# Substitutions in a minibinder against phytohormone-binding protein CSBP

The target, CSBP from fabids: MVKEFNTQTELSVRLEALWAVLSKDFITVVPKVLPHIVKDVQLIEGDGGVGTILIFNFLPEVSPSYQREEITEFDESSHEIGLQVIEGGYLSQGLSYYKTTFKLSEIEEDKTLVNVKISYDHDSDIEEKVTPTKTSQSTLMYLRRLERYLSNGSA

The starting minibinder, 91 residues long: DYYKKVLDKAIAKAEKEMEKLLEKAEKAGKFDKREVMSDIMEAFVLLMKKAAAKLTSEKDKEKFEAERSKAYKSIKAEADKKLEELEKALQ

Co-folded model of the target and the binder:
């Protein structure tokens, strides 16, 4: 049975600016904001909507060396996007299911709430490093780096 | 060897950036270990990319990359230890 872990963060950015980067421009932006982890992101299939397949290639010092993901949820009106790992990455580290769903909500004109839902499962005990408590911290760090990226671009 | 000179200078700059980031975290009195590690390793990678761009020989590039990979692991291990010590010191 798939388990859920929920967390959230507030970012000092406009909702539509964050949404554009998080849901559409991430292929070029992810390697820029996480250059010490991600070598590149490749679009394998699809046009950016549901069913789009991507490969995140990591630096050689990062293990595992890649993660294949599918966009499984995409809603422009509710600002919701879900990306599921379908090969490599966390699936090679003991997880049998791993999906991250982002939902953005406006707090103020320049302040956005990001709800992060991690859906996961595993057949055996997993190491602490791949628990959602730990993996969500990496996701939140990515969001804070997007915030920094957007702030520098607006200057 | 030119590649070694370029590499050593870049490593020295990365070590200096790591010390600045650790000092900033110490003065703040509280920090997120994952974020500081991320900043340290980003600085290292960007400095290594800038240094590698100075090389024109494929042989030099290969030698540089092999040493860069070792330095990545070494700096990450050093940063991890220093951040752990700093976290304990600030408890």
């Amino acid at each position: 049975m798939v388990k859920e872990f929920n967390t959230q963060t507030e970012l000092s950015v406009r909702l539509e600016a964050l949404w554009a980067v998080l849901s559409k421009d991430f292929i070029t932006v992810v390697p820029k904001v996480l250059p010490h982890i991600v070598k590149d992101v490749q679009l394998i299939e699809g046009d950016g909507g549901v069913g789009t397949i991507l490969i995140f290639n990591f630096l050689p010092e990062v293990s595992p060396s890649y993660q294949r993901e599918e966009i499984t949820e995409f809603d422009e009106s509710s600002h919701e996007i879900g990306l599921q790992v379908i090969e490599g990455g966390y699936l090679s580290q003991g997880l049998s299911y791993y999906k991250t769903t982002f939902k953005l909500s406006e707090i103020e004109e320049d302040k956005t709430l990001v709800n992060v839902k991690i859906s996961y499962d595993h057949d055996s005990d997993i190491e602490e490093k791949v628990t959602p408590t730990k993996t969500s911290q990496s996701t939140l760090m990515y969001l804070r780096r997007l915030e920094r990226y957007l702030s520098n671009g607006s200057a | 060897d030119y590649y070694k000179k370029v590499l050593d200078k870049a490593i020295a700059k990365a070590e200096k950036e790591m010390e600045k980031l650790l000092e900033k975290a110490e003065k703040a009195g509280k920090f997120d270990k994952r974020e500081v590690m991320s900043d340290i390793m980003e600085a290292f990678v960007l400095l290594m990319k800038k240094a590698a761009a100075k090389l024109t020989s494929e042989k030099d590039k290969e030698k540089f990359e092999a040493e860069r990979s070792k330095a990545y692991k070494s700096i990450k291990a050093e940063a991890d230890k220093k951040l752990e010590e700093l976290e304990k010191a600030l408890q």

The site combines a target helix bearing Gln137, Ser138, Met141 and the positively charged Arg144, Arg145 and Arg148 with loops bearing Pro35, His36 and Glu61. The binder's second helix faces the target helix, Pro35 and His36, while its third helix lies by Glu61.

All structures and binding effects here are computed predictions, with no experimental measurement behind them. Each variant is made from the running best and compared with it, and only improvements are carried forward.

## Variant 1: p.Met41His

Problem: Binder Met41 rests against target His36. What does p.Met41His do to affinity?

Solution: It sharply reduces predicted affinity. His41 still meets His36, and binder Ser38 gains a backbone hydrogen bond there, but binder Arg34 leaves target Met141 and binder Ser69 loses its hydrogen bond to target Glu61. A rigid, polar ring may fit less easily than flexible methionine.

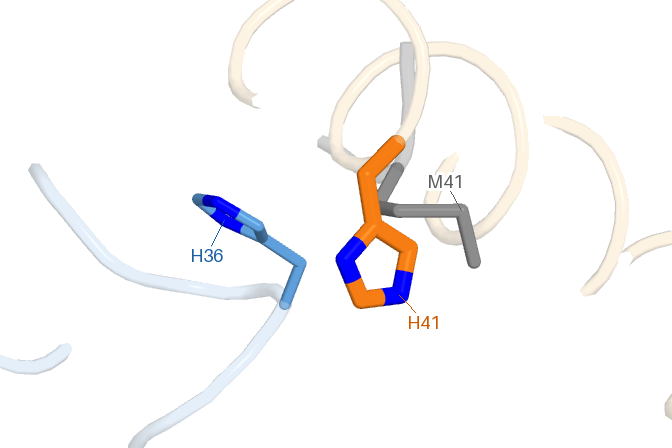
Close-up of p.Met41His with target His36, showing the old side chain in gray, the new in orange and the target in blue. Throughout, dashed lines are the polar contacts of just the one model drawn; the text follows the consensus of the predictions, so the two can differ.

## Variant 2: p.Glu42Lys

Problem: Binder Glu42 touches target Pro35 and His36 and forms a salt bridge with Arg145. Would p.Glu42Lys be an upgrade for binding?

Solution: No, a large predicted downgrade. No reliable arrangement of the complex emerges, so the new contacts are unknown. Lysine probably turns attraction to Arg145 into repulsion.

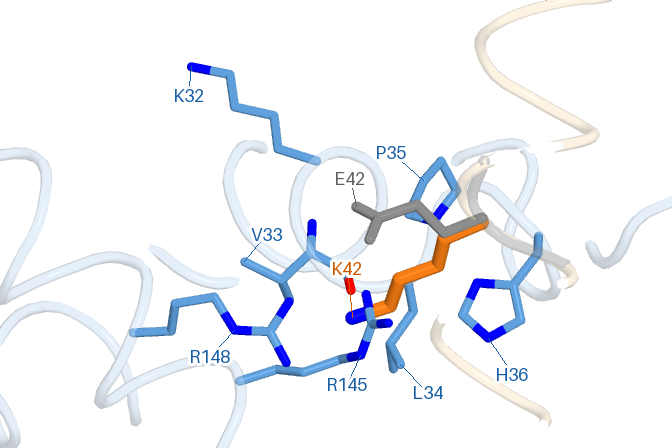
The p.Glu42Lys variant laid onto the earlier design's pose, near target Pro35, His36, Arg145 and Arg148.

## Variant 3: p.Asp39Glu

Problem: Binder Asp39 forms salt bridges with target Arg145 and Arg148. Is binding with p.Asp39Glu tighter, looser or the same?

Solution: Looser, by prediction. Glu39 keeps the charge but only grazes the arginines. Its extra methylene likely carries the carboxylate out of position.

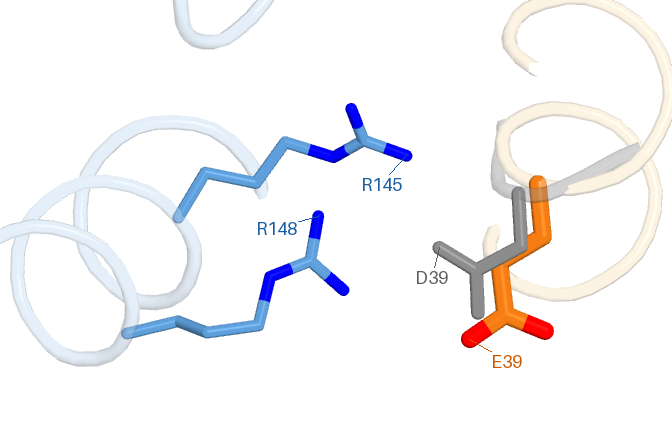
Close-up of p.Asp39Glu with target Arg145 and Arg148.

## Variant 4: p.Tyr72Gln

Problem: Binder Tyr72 hydrogen-bonds to the backbone of target His36 and lies against Glu61. Does p.Tyr72Gln favour or disfavour complex formation?

Solution: Formation is predicted to be strongly disfavoured, and the binder cannot be placed with confidence. Glutamine can form hydrogen bonds, but may be a poor substitute for the ring's flat surface.

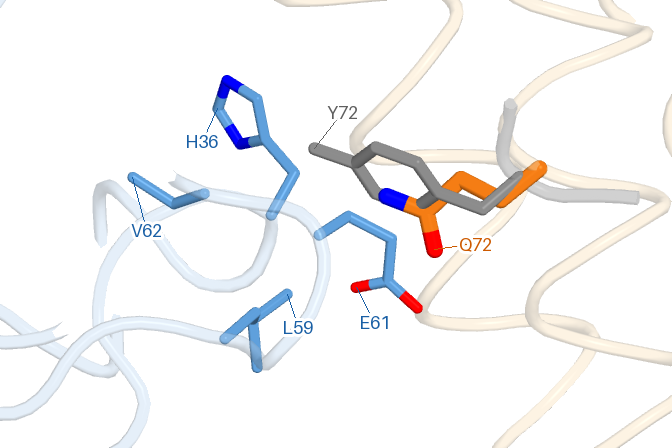
Close-up of p.Tyr72Gln with target His36, Leu59, Glu61 and Val62.

## Variant 5: p.Tyr72Lys

Problem: Binder Tyr72 still spans target His36 and Glu61. How does p.Tyr72Lys affect the thermodynamic favourability of binding?

Solution: Computed favourability goes down steeply, again without a trustworthy bound structure. Lysine could in principle pair with Glu61, but a flexible, charged chain apparently cannot replace the ring.

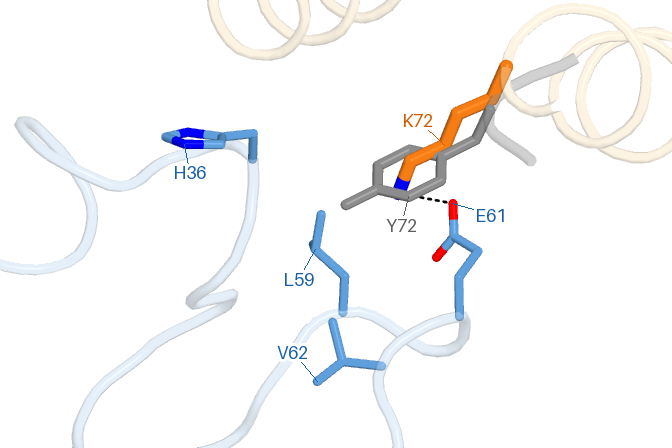
Close-up of p.Tyr72Lys with target His36, Leu59, Glu61 and Val62.

## Variant 6: p.Arg34Leu

Problem: Binder Arg34 hydrogen-bonds to target Gln137 and Ser138 and leans on Gln137 and Met141. What does p.Arg34Leu do to binding?

Solution: It strengthens predicted binding, and this variant becomes the running best. Leu34 gives up the hydrogen bonds but stays against Gln137 and Met141. Elsewhere, binder Ser38 loses a hydrogen bond to target Arg145, and binder Glu42 leaves target His36. Leucine plausibly suits the nonpolar methionine while removing a positive charge near the target's arginines.

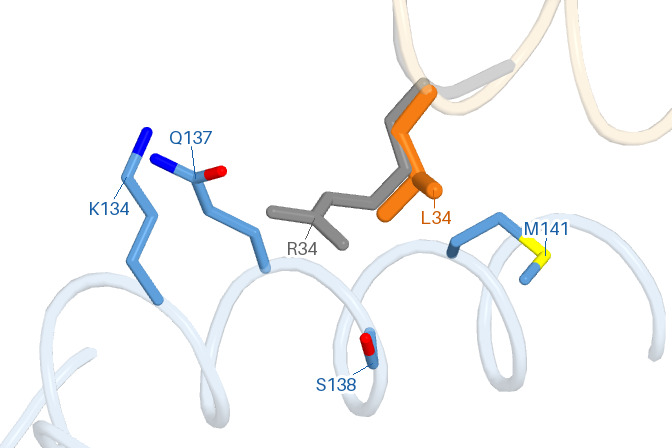
Close-up of p.Arg34Leu with target Lys134, Gln137, Ser138 and Met141.

## Variant 7: p.Asp39Glu

Problem: With Leu34 in the binder, Asp39 still pairs with target Arg145 and Arg148. What does p.Asp39Glu do to affinity here?

Solution: It reduces modelled affinity. Glu39 hardly engages either arginine, and binder Ser38 loses its backbone hydrogen bond with Arg145. Length again seems to be the trouble.

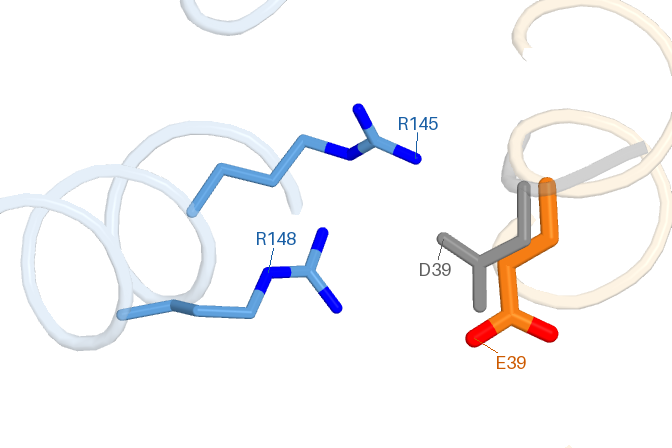
The substitution p.Asp39Glu beside target Arg145 and Arg148.

## Variant 8: p.Arg68Asn

Problem: Binder Arg68 forms a salt bridge with target Glu61. Suppose p.Arg68Asn is swapped in. Is that an upgrade?

Solution: No, the prediction is more of a wash, so Arg68 stays. Asn68 makes no lasting target contact. Binder Glu35 settles against target Arg144, and binder Glu65 no longer sits near the like charge of Glu61. Either the bridge contributes little, or these shifts may offset its loss.

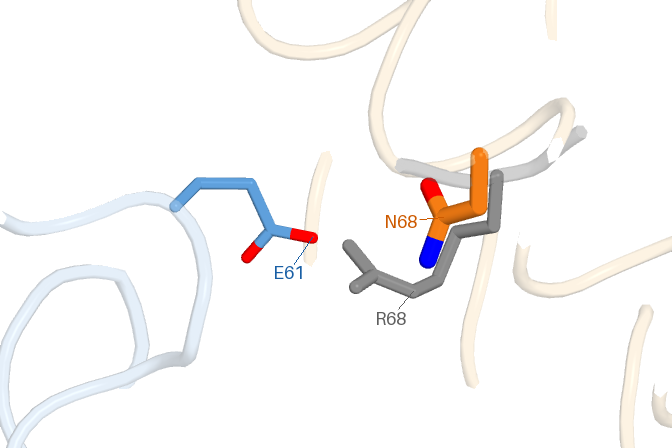
Close-up of p.Arg68Asn with target Glu61.

## Variant 9: p.Glu42Leu

Problem: Binder Glu42 now touches target Pro35 and pairs with Arg145. What is the verdict on p.Glu42Leu: tighter, looser or the same?

Solution: Looser, as computed. Leu42 contacts Pro35 and His36 but cannot form the salt bridge. Binder Glu35 picks up a bridge to Arg145, which apparently does not make up for the missing acid at position 42.

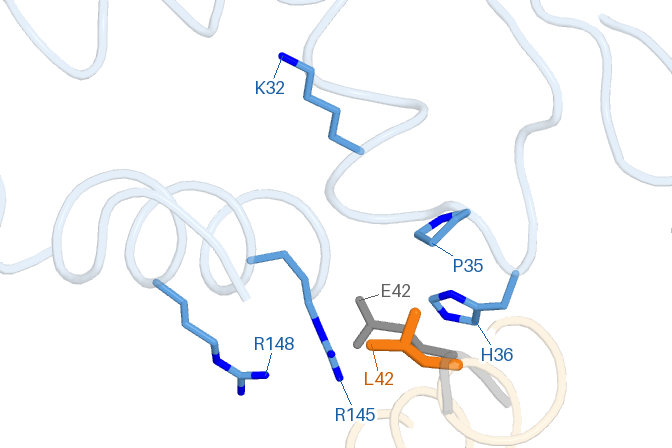
Close-up of p.Glu42Leu with target Pro35, His36, Arg145 and Arg148.

## Variant 10: p.Glu42Asp

Problem: Given binder Glu42's contacts with target Pro35 and Arg145, is complex formation favoured or disfavoured by p.Glu42Asp?

Solution: Disfavoured, in the prediction. Asp42 keeps those contacts and adds a hydrogen bond to target His36, while binder Ser38 loses its packing against that histidine. The contacts do not clearly explain the result, though the shorter acid may strain the fit.

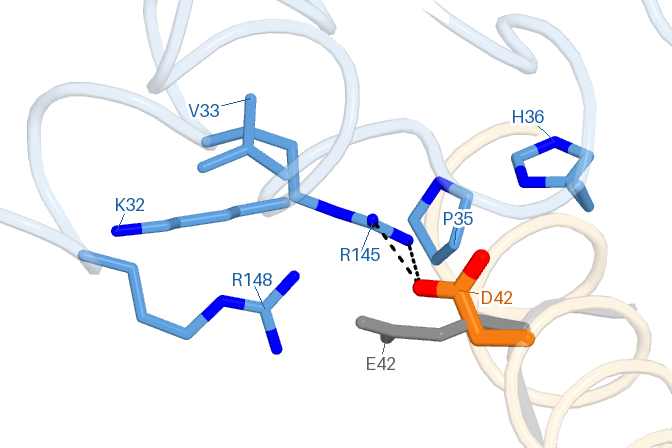
Close-up of p.Glu42Asp with target Pro35, His36, Arg145 and Arg148.

## Variant 11: p.Ser38Val

Problem: Binder Ser38 nestles against target His36 and Met141, with a hydrogen bond to His36 and a backbone hydrogen bond with Arg145. How does p.Ser38Val affect the favourability of binding?

Solution: Predicted favourability falls a long way. Val38 touches the same residues without the hydrogen bonds, and binder Val45 gains contact with target Pro35. This spot likely prefers a small, polar side chain to a branched, nonpolar one.

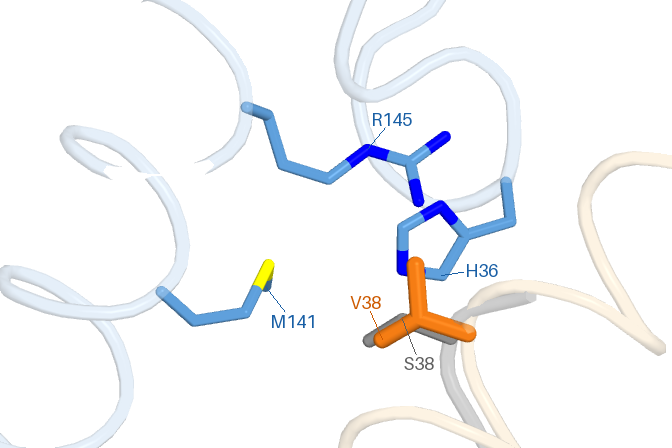
Close-up of p.Ser38Val with target His36, Met141 and Arg145.

## Variant 12: p.Glu35Asp

Problem: Binder Glu35 forms a salt bridge with target Arg144. What does p.Glu35Asp do to binding?

Solution: It strengthens modelled binding, so Asp35 joins Leu34 in the running best. Asp35 keeps the bridge and also lies snugly against Arg144. The shorter chain may hold its charge in place with less flexibility to lose on binding.

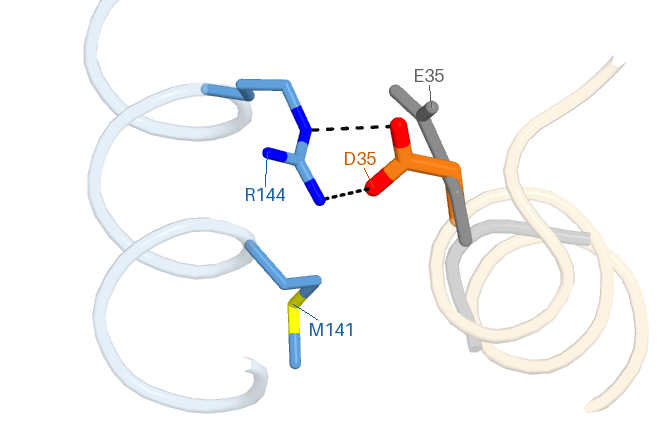
Close-up of p.Glu35Asp with target Met141 and Arg144.

## Variant 13: p.Ser69Asp

Problem: Binder Ser69 touches target Glu61 and hydrogen-bonds to it. What does p.Ser69Asp do to affinity?

Solution: It reduces expected affinity. Asp69 still touches Glu61, but like charges now meet where the hydrogen bond was. Repulsion probably outweighs packing gained elsewhere, such as binder Val45 against target Leu59.

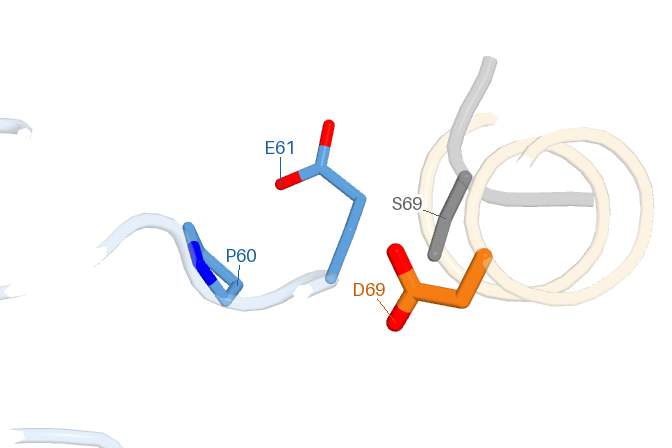
Close-up of p.Ser69Asp with target Pro60 and Glu61.

## Variant 14: p.Asp39Tyr

Problem: Binder Asp39 bridges target Arg145 and Arg148. Would swapping in p.Asp39Tyr be an upgrade?

Solution: No, a severe downgrade is predicted. Tyr39 lies against the arginines without salt bridges, and binder Ser38 trades its hydrogen bond with target His36 for one with Arg145. Surface contact seems unable to replace a well-placed negative charge.

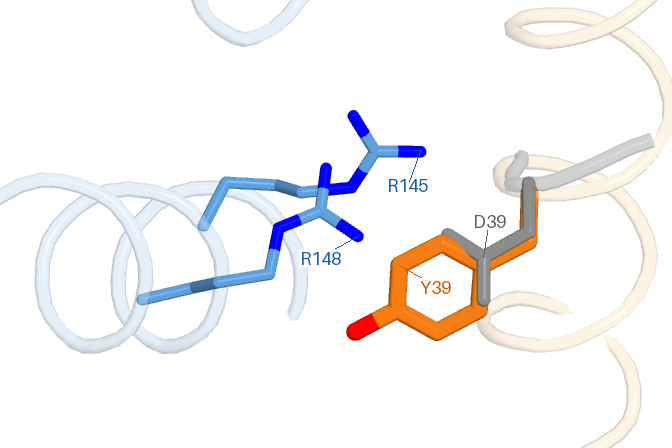
Close-up of p.Asp39Tyr with target Arg145 and Arg148.

## Variant 15: p.Ser38Phe

Problem: Binder Ser38 hydrogen-bonds to target His36 and touches both it and Met141. Does p.Ser38Phe leave binding tighter, looser or the same?

Solution: Looser, according to the prediction. Phe38 reaches the target's Leu34, His36, Ile37, Met141 and Arg145 but lacks the hydrogen bond. Binder Asp32 and Asp35 lose their bridges to target Arg144, with Asp35 turning to Arg145. The broader packing may repay only part of these polar losses.

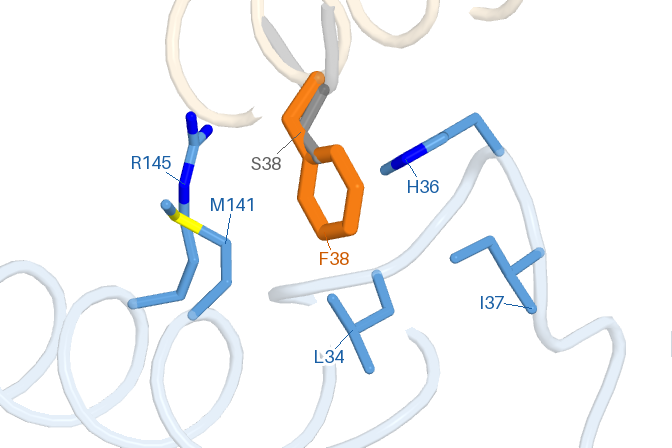
Close-up of p.Ser38Phe with target Leu34, His36, Ile37, Met141 and Arg145.

## Variant 16: p.Asp39Glu

Problem: In the binder carrying Leu34 and Asp35, Asp39 retains its bridges to target Arg145 and Arg148. Does p.Asp39Glu favour or disfavour the complex?

Solution: It is predicted to disfavour it. Glu39 once more only brushes the arginines. The same result in three backgrounds suggests a local geometric preference for aspartate.

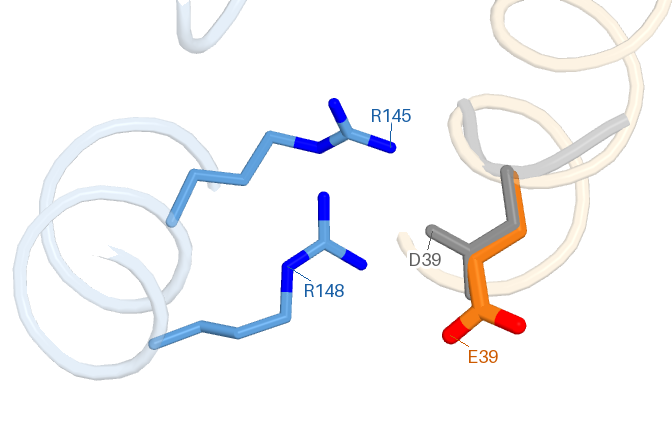
Target Arg145 and Arg148 alongside p.Asp39Glu.

## Variant 17: p.Tyr72His

Problem: Binder Tyr72 hydrogen-bonds to the backbone of target His36 and rests on Glu61. How does p.Tyr72His affect the favourability of binding?

Solution: Computed favourability is about unchanged, so Tyr72 stays. His72 remains against Glu61 without the hydrogen bond, and binder Ser69 loses its packing on Glu61. Set beside the glutamine and lysine results, this suggests that the aromatic ring matters more than the hydroxyl.

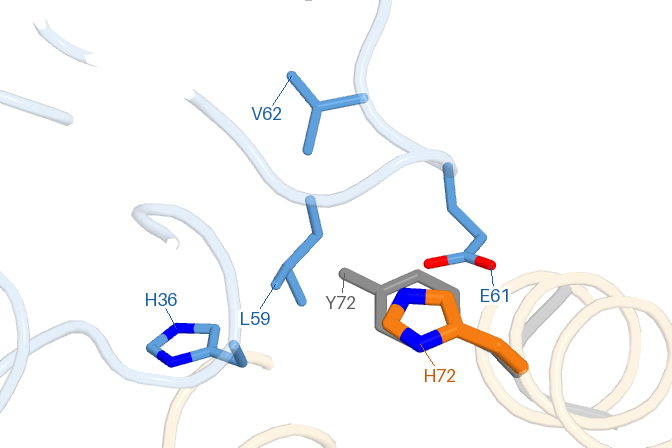
Close-up of p.Tyr72His with target His36, Leu59, Glu61 and Val62.

## The overall best: p.Arg34Leu + p.Glu35Asp

The final sequence: DYYKKVLDKAIAKAEKEMEKLLEKAEKAGKFDKLDVMSDIMEAFVLLMKKAAAKLTSEKDKEKFEAERSKAYKSIKAEADKKLEELEKALQ

This design is predicted to bind far better than the starting one, and its interface is modelled with confidence.

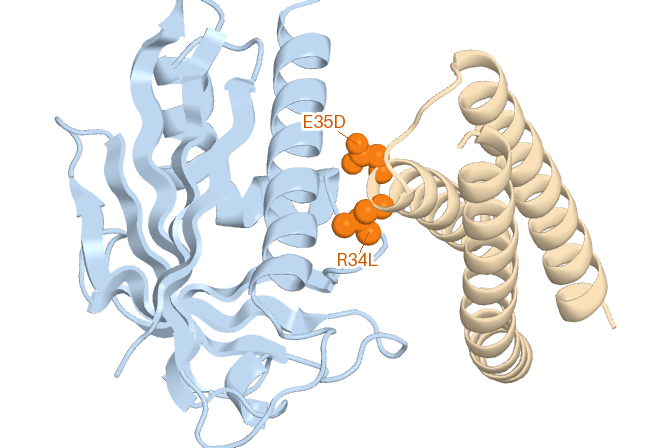
The whole final complex, with the target pale blue, the binder pale orange and the side chains changed by p.Arg34Leu + p.Glu35Asp as orange spheres.

## What this target wants from a binder

The predictions favour acids of particular lengths facing the target's arginines. Binder Asp32 and Asp35 meet Arg144, Asp39 meets Arg145 and Arg148, and Glu42 meets Arg145. Charge alone is not enough, since aspartate does better at positions 35 and 39 and glutamate at 42.

Near target Met141, they favour nonpolar leucine over arginine at binder position 34. Around target His36, they favour a small, hydrogen-bonding serine at 38 and methionine over histidine at 41. Position 72 appears to need an aromatic ring against target Glu61, with tyrosine and histidine about equal, whereas the salt bridge from binder Arg68 looks dispensable.

The predictions argue against removing the negative charge at binder position 39 or 42, putting a larger nonpolar side chain at 38, replacing the ring at 72 with a flexible chain, or setting an acid at 69 beside target Glu61.